The target was the head-closure protein of an unclassified Zobellviridae virus, possibly a single domain of it.

Target sequence: MARESITTGATGGNKRRAATHYGRRVNDTEHLAKLHLKHGEEVLEVTFRYDTFPALGEDELILRIPQYAQVQSARLQVTVPFVGGDALKVGTGDSEGGNLSEVSLVTETDAPVADIGAIGAIIDGTGTLVGGNAIPDERQVYVTQDGTFTAGEATLTVIYRRYVDRADQFNDDL

Starting nanobody, numbered sequentially along the chain: EVQLVESGGGLVQAGGSLRLSCVASGIPFGNYFHAWYRQPPGNERDWVATILRTRTRYADSVKGRFTVSRDNAKNTLYLQMNSLEPEDTATYYCWDQARSIWGQGTLVTVSS

Predicted starting complex, target first:
């Protein structure tokens, strides 16, 4: 199946919208079990430094979780140890700054400096959206810190599955 | 200790102008995302304007009347409010996204 898809950069982010994410592939037809929906997993990925956090309100912000998506995981992988601060947090909000939820993906207890101060650390977020219900509204992802870091670099990867193709279908089923 | 302190609020007649300031202490603002929000009496906090680097965005209700700016040399975020209307009455807050810090707010009252 779609794997056939052709995706260059199978792990690509959403700026490669035309591409299906990873999967990974597989000629799979389907068997179906794991992949019969046309709502495959999509991956958002961004690398950021202690001084250039992803922000809300940018029209070019590529870190958007679409309507009716269910977040399956949010992970930080540290590539340069973080120093000086207390914790990282990853949250979501509207592009206009409403509906802020500062720890909906990664909480301060997931990513304290004791853990993200080591190169190669992998942090699996336990925020309220991870493994939760599909979200009816589009949300942007942003990063904040407790304390003030003076060094650090990490890659954030958010994997989500779109539950339905259209809001109307979702509403009719609810 | 990192703090944001708003000032410049007060009572003003409809059609008037005010300039709010938000001064950061303890750290420089830098190029991070900063925003102004407002909370009308008895209502939830609403977004007003944002600045990221030099790009600005505004809520529809204030476009053309309000201007946000930042002076990193003075570590100060500004909100210039013109043509004020009674609906602009609220406590105005500034926000530093990266550091998860809100100011304590400054009250603006617009009388008719």
């Amino acid at each position: 199946m779609a794997r056939e898809s052709i995706t260059t950069g199978a792990t690509g982010g959403n700026k490669r919208r035309a591409a299906t994410h990873y999967g990974r592939r597989v000629n799979d037809t389907e068997h179906l079990a794991k992949l019969h929906l046309k709502h495959g997993e999509e991956v958002l990925e961004v690398t950021f430094r202690y001084d250039t956090f992803p922000a809300l309100g940018e029209d070019e912000l590529i870190l958007r979780i679409p309507q009716y998506a269910q977040v399956q995981s949010a992970r930080l992988q540290v590539t340069v140890p973080f120093v000086g601060g207390d914790a990282l947090k990853v949250g979501t909000g509207d592009s206009e700054g409403g509906n802020l939820s500062e720890v909906s993906l990664v909480t301060e207890t997931d990513a304290p400096v004791a853990d993200i101060g080591a190169i190669g650390a992998i942090i699996d977020g336990t925020g309220t959206l991870v493994g939760g219900n599909a979200i009816p509204d589009e949300r942007q992802v942003y990063v904040t810190q407790d304390g003030t870091f003076t060094a650090g670099e990490a890659t954030l990867t958010v994997i989500y599955r779109r539950y339905v193709d259209r809001a109307d279908q979702f509403n009719d089923d609810l | 200790e990192v703090q944001l302190v708003e000032s410049g609020g007060g009572l003003v007649q409809a059609g008037g102008s005010l300039r709010l300031s938000c001064v950061a202490s303890g750290i420089p603002f830098g190029n991070y995302f900063h925003a102004w929000y407002r909370q009308p009496p008895g209502n939830e906090r609403d977004w007003v304007a944002t600045i990221l680097r030099t790009r600005t965005r505004y809520a529809d209700s204030v476009k053309g009347r309000f201007t946000v700016s930042r002076d990193n040399a003075k570590n100060t975020l500004y909100l210039q409010m013109n043509s004020l209307e009674p609906e602009d009455t609220a406590t105005y807050y500034c926000w530093d996204q990266a550091r998860s810090i809100w100011g304590q707010g400054t009250l603006v009252t617009v009388s008719s």

Every structure and binding outcome described here was computed rather than measured.

## Variant 1

Together, R57K, W95N and R99H were predicted to be damaging. In the starting nanobody, the first working design, CDR2 residue R57 formed a salt bridge with target D59. In CDR3, W95 lay against target L56, L100 and Y142, and R99 against Q145. The variant could not be placed reliably, perhaps because asparagine cannot cover that hydrophobic patch.

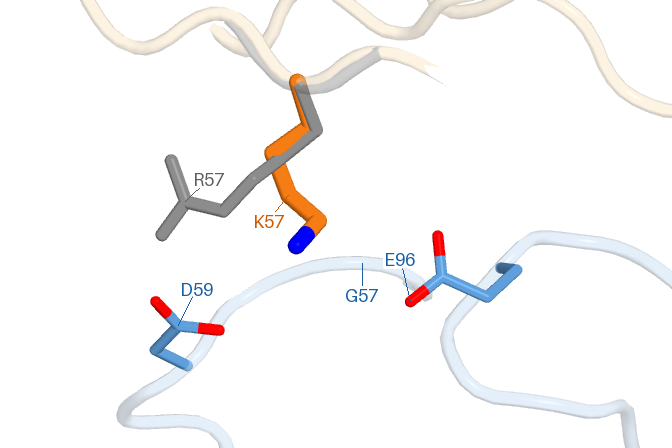
R57K overlaid on the earlier pose near target G57, D59 and E96, with the old side chain gray, the new one orange and target residues blue. In every panel, a dashed line is a polar contact in that particular model; the text follows the consensus of the predictions, so the two can differ.

## Variant 2

With G30N, F33L and T56L, predicted affinity decreased. Of the original residues, only F33 in CDR1 made steady contacts, resting on target A55 and L56. The new binding geometry was uncertain, leaving the cause unresolved.

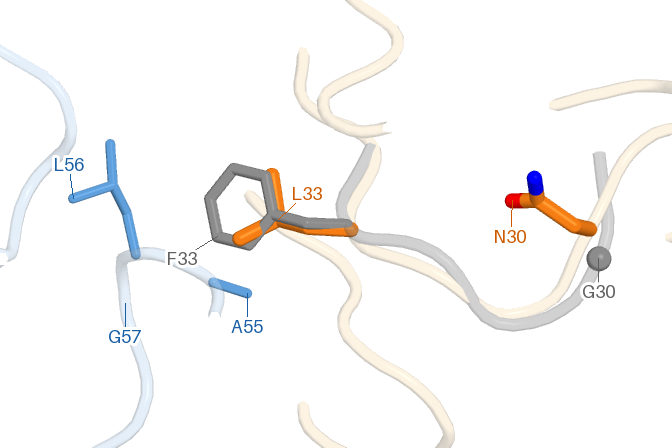
F33L and G30N overlaid on the earlier pose beside target A55 and L56.

## Variant 3

The edits Y32R, L52I and Q97R were predicted to be damaging, and no dependable complex emerged. Y32 had hydrogen-bonded to the target's Y50 backbone and touched D51, while L52 met A55 and E58. Binder Q97 had hydrogen-bonded to the backbone of target P54, L56 and V143. Arginine, which lacks glutamine's side-chain acceptor, probably could not reproduce this network.

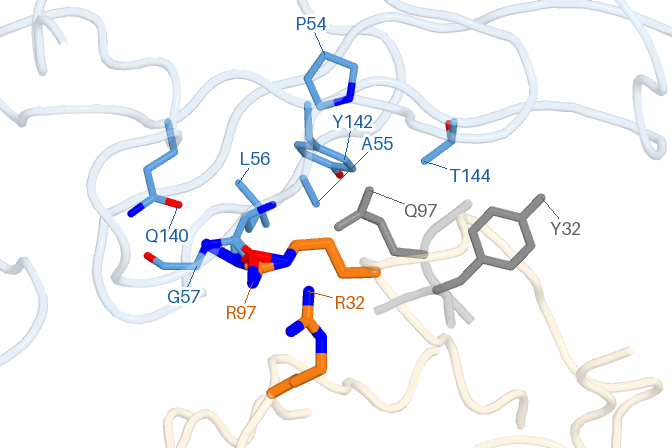
Q97R and Y32R with target P54, L56 and Y142.

## Variant 4

Predicted affinity decreased with R55L and R99G. These edits removed the salt bridges from binder R55 to target E58 and E60, along with the side chain resting on target Q145. Either loss might explain why the variant found no clear position.

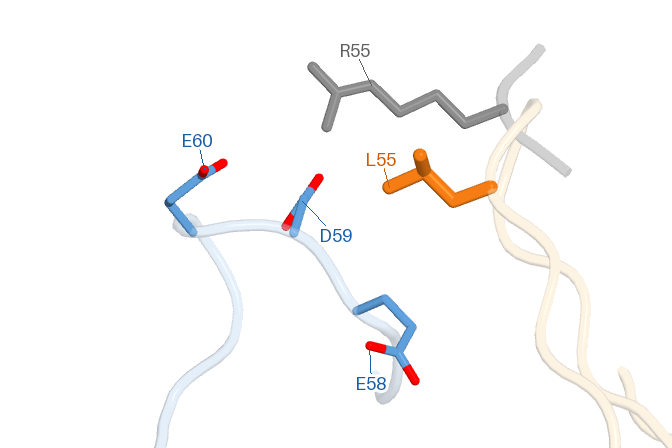
R55L beside target E58, D59 and E60.

## Variant 5

Combining F33L, R55V and A98P was predicted to be damaging. Binder A98 had touched target F53 and shared a backbone hydrogen bond with Q145. Proline has no amide hydrogen and restricts the backbone, so it may have disturbed this pairing, although the unreliable model could not separate it from the other edits.

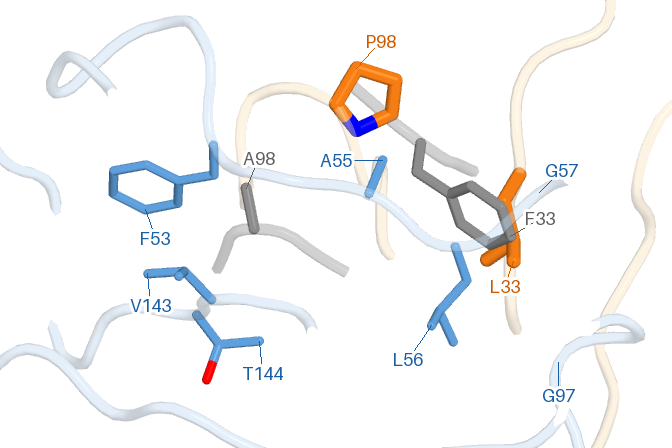
F33L and A98P near target F53, A55 and L56.

## Variant 6

Y32F, Q97H and A98F lowered predicted affinity and left the binding mode undefined. The first edit removed a hydroxyl from the residue bonded to target Y50. The others put rings where a flexible amide and a methyl group had fitted against target A55, Y142 and F53, possibly crowding the site.

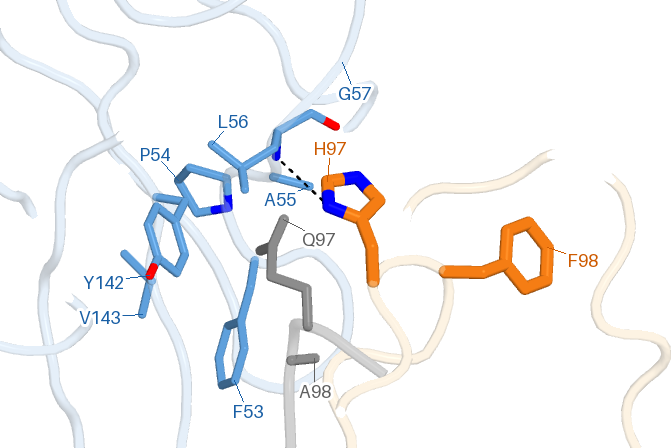
Q97H and A98F among target F53, A55 and Y142.

## Variant 7

The CDR1 pair Y32G and F33E was predicted to be damaging. It stripped away the aromatic contacts with target D51, A55 and L56, and no convincing arrangement replaced them. A carboxylate was plausibly ill suited to nonpolar neighbours within an otherwise acidic target loop.

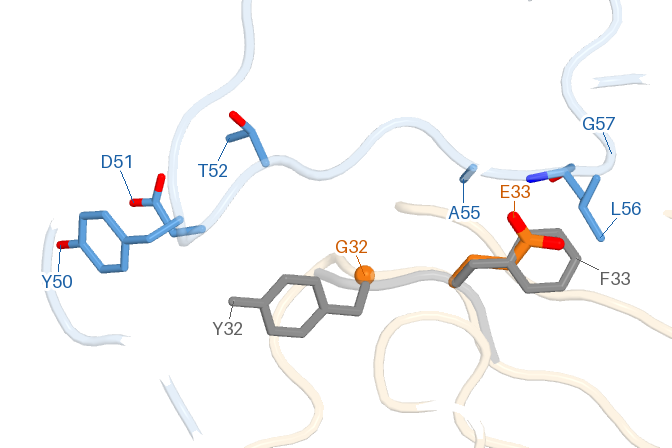
F33E and Y32G overlaid on the earlier pose near target D51, A55 and L56.

## Variant 8

When Q97L, A98I and S100L were introduced into CDR3, predicted affinity decreased. Leucine could supply neither the side-chain hydrogen bonds of Q97 nor that of binder S100 to target E102. The lack of a well-defined complex suggested that hydrophobic bulk was a poor substitute here.

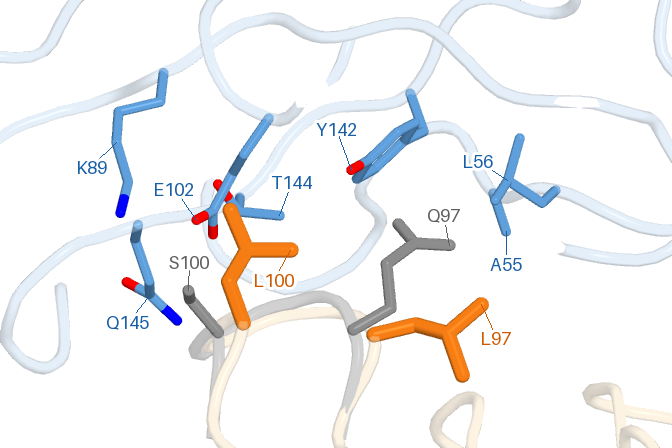
Q97L and S100L overlaid on the earlier pose near target L56, E102 and Y142.

## Variant 9

L52A, Q97W and A98R were also predicted to be damaging, with no trustworthy placement. Alanine shortened the CDR2 side chain facing target A55 and E58. The much larger CDR3 residues may have obstructed the close approach to the backbone of target V143 and Q145.

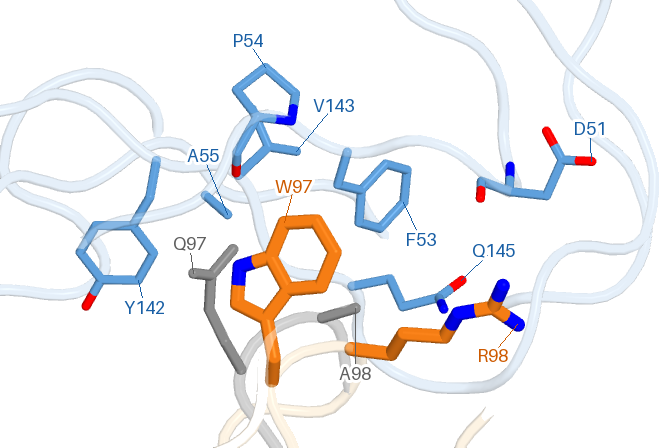
Q97W and A98R overlaid on the earlier pose near target F53, V143 and Q145.

## Variant 10

Predicted affinity decreased for Y32V with S100R. Valine could not offer a side-chain hydrogen bond to target Y50. Arginine might in principle have paired with target E102, as the short serine had, but the model was too uncertain to support such a contact.

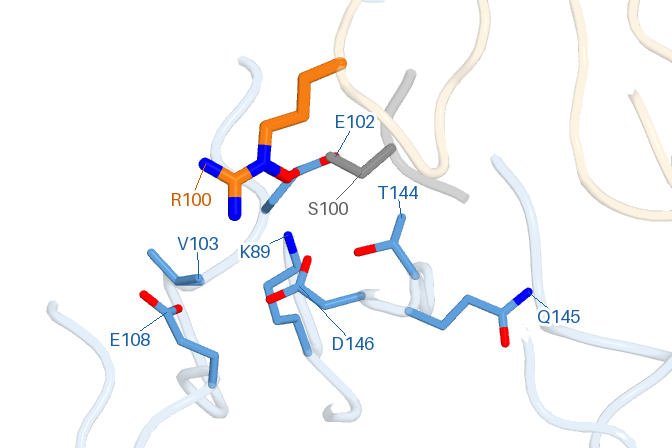
S100R near target K89, E102 and T144.

## Variant 11

The set Y32H, R57G and R99F was predicted to be damaging. It altered the contacts with target Y50 and Q145 and removed the salt bridge to D59. Without a credible geometry, the decline could not be traced to any one change.

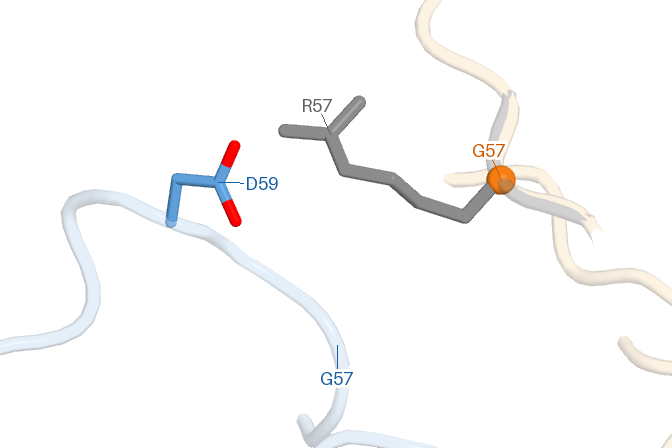
R57G overlaid on the earlier pose beside target G57 and D59.

## Variant 12

Y32T and F33Y reduced predicted affinity, and the complex again remained unresolved. Threonine may have been too short to reach target Y50, while tyrosine added a hydroxyl to the ring facing A55 and L56. The starting nanobody remained the working design.

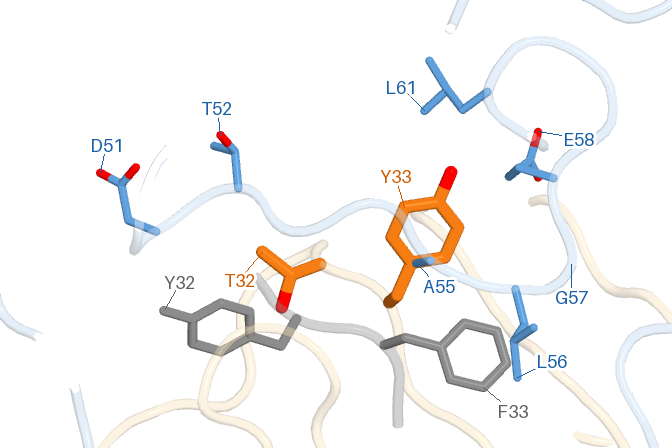
F33Y and Y32T beside target D51, A55 and L56.

## Variant 13

In CDR2, L52S and R57N were predicted to be advantageous, and both were carried forward. Binder S52 exchanged leucine's packing on target A55 and E58 for a hydrogen bond to the G57 backbone. Binder N57 gave up the D59 salt bridge and lay against target E96.

Binder R55 switched a salt bridge from target E58 to D59, possibly compensating, and the backbone of binder R53 bonded to E58. Meanwhile, Y32 moved its hydrogen bond from target Y50 to D51, and framework Y37 lost its packing against target G97.

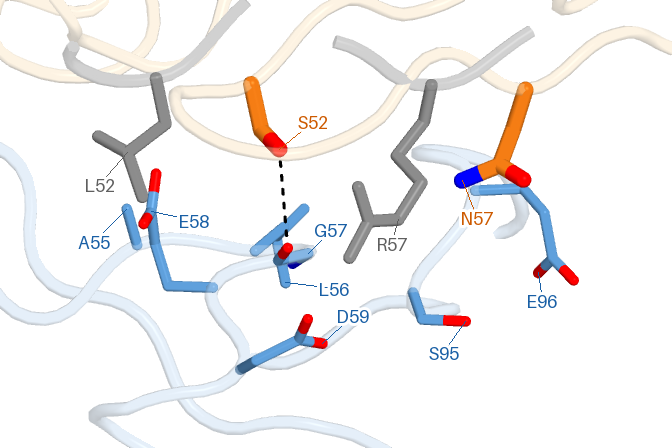
L52S and R57N among target G57, E58, D59 and E96.

## Variant 14

With Y32Q, F33G and T54D, predicted affinity increased greatly, and this variant became the working design. The nanobody shifted on the target. Where Y32 had bonded to the target's D51 backbone, Q32 bonded to the backbone of Y50 and F53 and nestled against D51, T52 and F53. Its amide, both donor and acceptor, appeared well matched to this loop.

G33 only grazed target A55, abandoning the ring's contacts with L56 and G97, and D54 made no lasting contact where threonine had brushed G57 and D59. Removing the ring may have permitted the shift, though no edit was tested alone. Binder Y37 regained target G97, W47 moved from E96 to G57, and T50 bonded to the L56 backbone, while binder R53 lost its bond to E58.

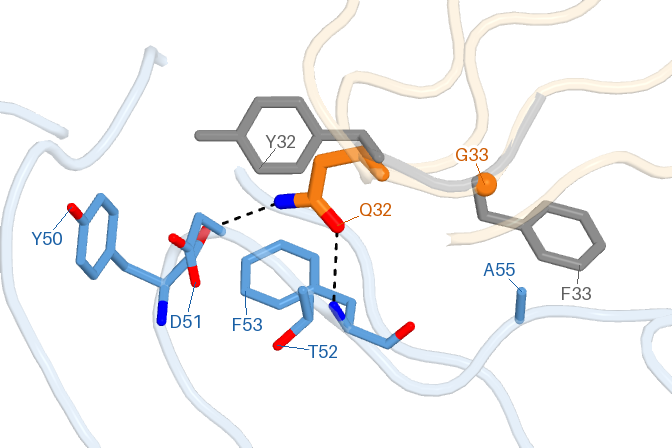
Y32Q and F33G near target Y50, D51 and F53, with the old binder laid onto the new pose.

## Variant 15

S52L, R55Y and N57Y were predicted to be advantageous and entered the working design. In the shifted arrangement, binder S52 had hydrogen-bonded to target E58, and the restored leucine instead lay against A55 and E58. Binder Y57 replaced asparagine's bond to the target's G57 backbone with packing across G57 and E58. Y55 had no stable partner, but R55 had by then only skimmed E58 and D59.

Broader packing on this loop may thus have outweighed the lost hydrogen bonds. Binder Q32 also gained a backbone pairing with target D51, and A98 gained packing on Q145, while T50 and S100 lost packing on target G57 and E102, respectively.

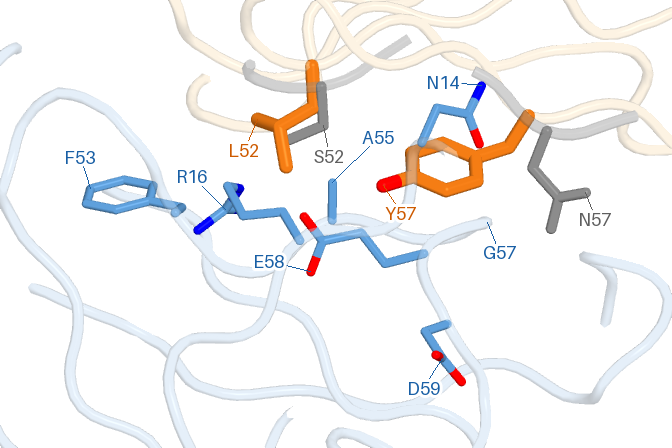
N57Y and S52L beside target A55, G57 and E58.

## Variant 16

Predicted affinity decreased sharply with Q32L and Y55W. L32 still touched target D51, T52 and F53 but kept none of glutamine's hydrogen bonds, and binder A98 lost its packing on target Q145. Since neither residue at binder position 55 engaged the target consistently, the missing bonds at position 32 were the likelier cause.

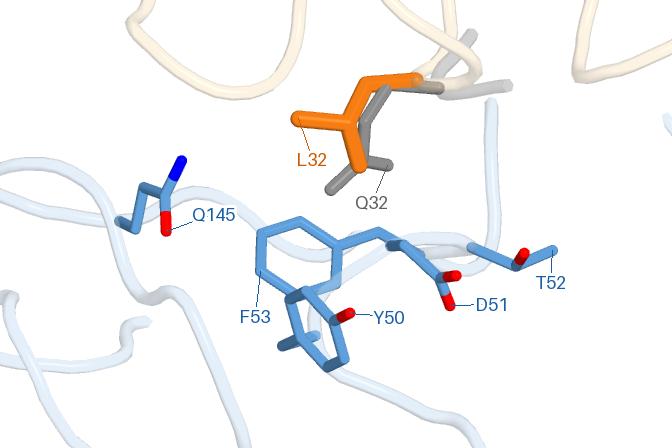
Q32L beside target Y50, D51, T52 and F53.

## Variant 17

Y57T, Q97S and R99L were predicted to be severely damaging, leaving no reliable complex. Threonine removed the ring covering target G57 and E58, and leucine could not preserve the hydrogen bond that R99 now made to target T148. Serine was probably too short to bridge target P54, L56 and V143 as Q97 had.

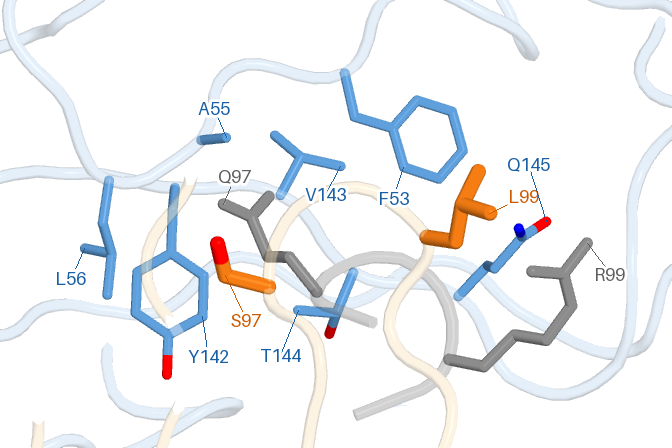
Q97S and R99L near target L56, V143 and Q145.

## The final design and the target's preferences

Variant 15 was the best design, with a confidently modelled interface and a predicted affinity far above that of the starting nanobody. It differed from the start by Y32Q, F33G, T54D, R55Y and R57Y.

Final sequence: EVQLVESGGGLVQAGGSLRLSCVASGIPFGNQGHAWYRQPPGNERDWVATILRDYTYYADSVKGRFTVSRDNAKNTLYLQMNSLEPEDTATYYCWDQARSIWGQGTLVTVSS

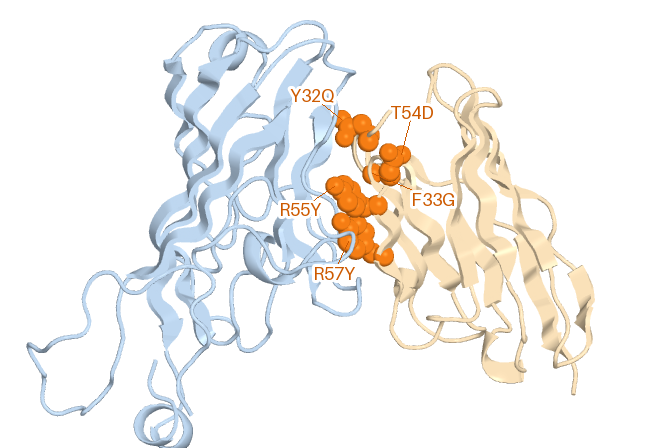
The final complex, with the target pale blue, the binder pale orange and side chains that differ from the start as orange spheres.

The predictions favored glutamine at binder positions 32 and 97, where amides could hydrogen-bond to the target backbone from Y50 to L56 and at V143. In CDR3, they also favored a large aromatic W95 over target L56, L100 and Y142, a small A98 beside Q145, and polar R99 and S100 facing T148 and E102. In CDR2, leucine at 52 and tyrosine at 57 covered target A55, G57 and E58, supported by T50 and by framework Y37 and W47. Glycine at 33 accompanied the largest gain, and the original CDR2 salt bridges proved dispensable despite the acidic target loop.

The predictions argued against a nonpolar residue at binder position 32, any of the tested replacements for Q97, and proline or bulky residues at 98. Because edits always came in groups, these preferences remained inferences about individual positions.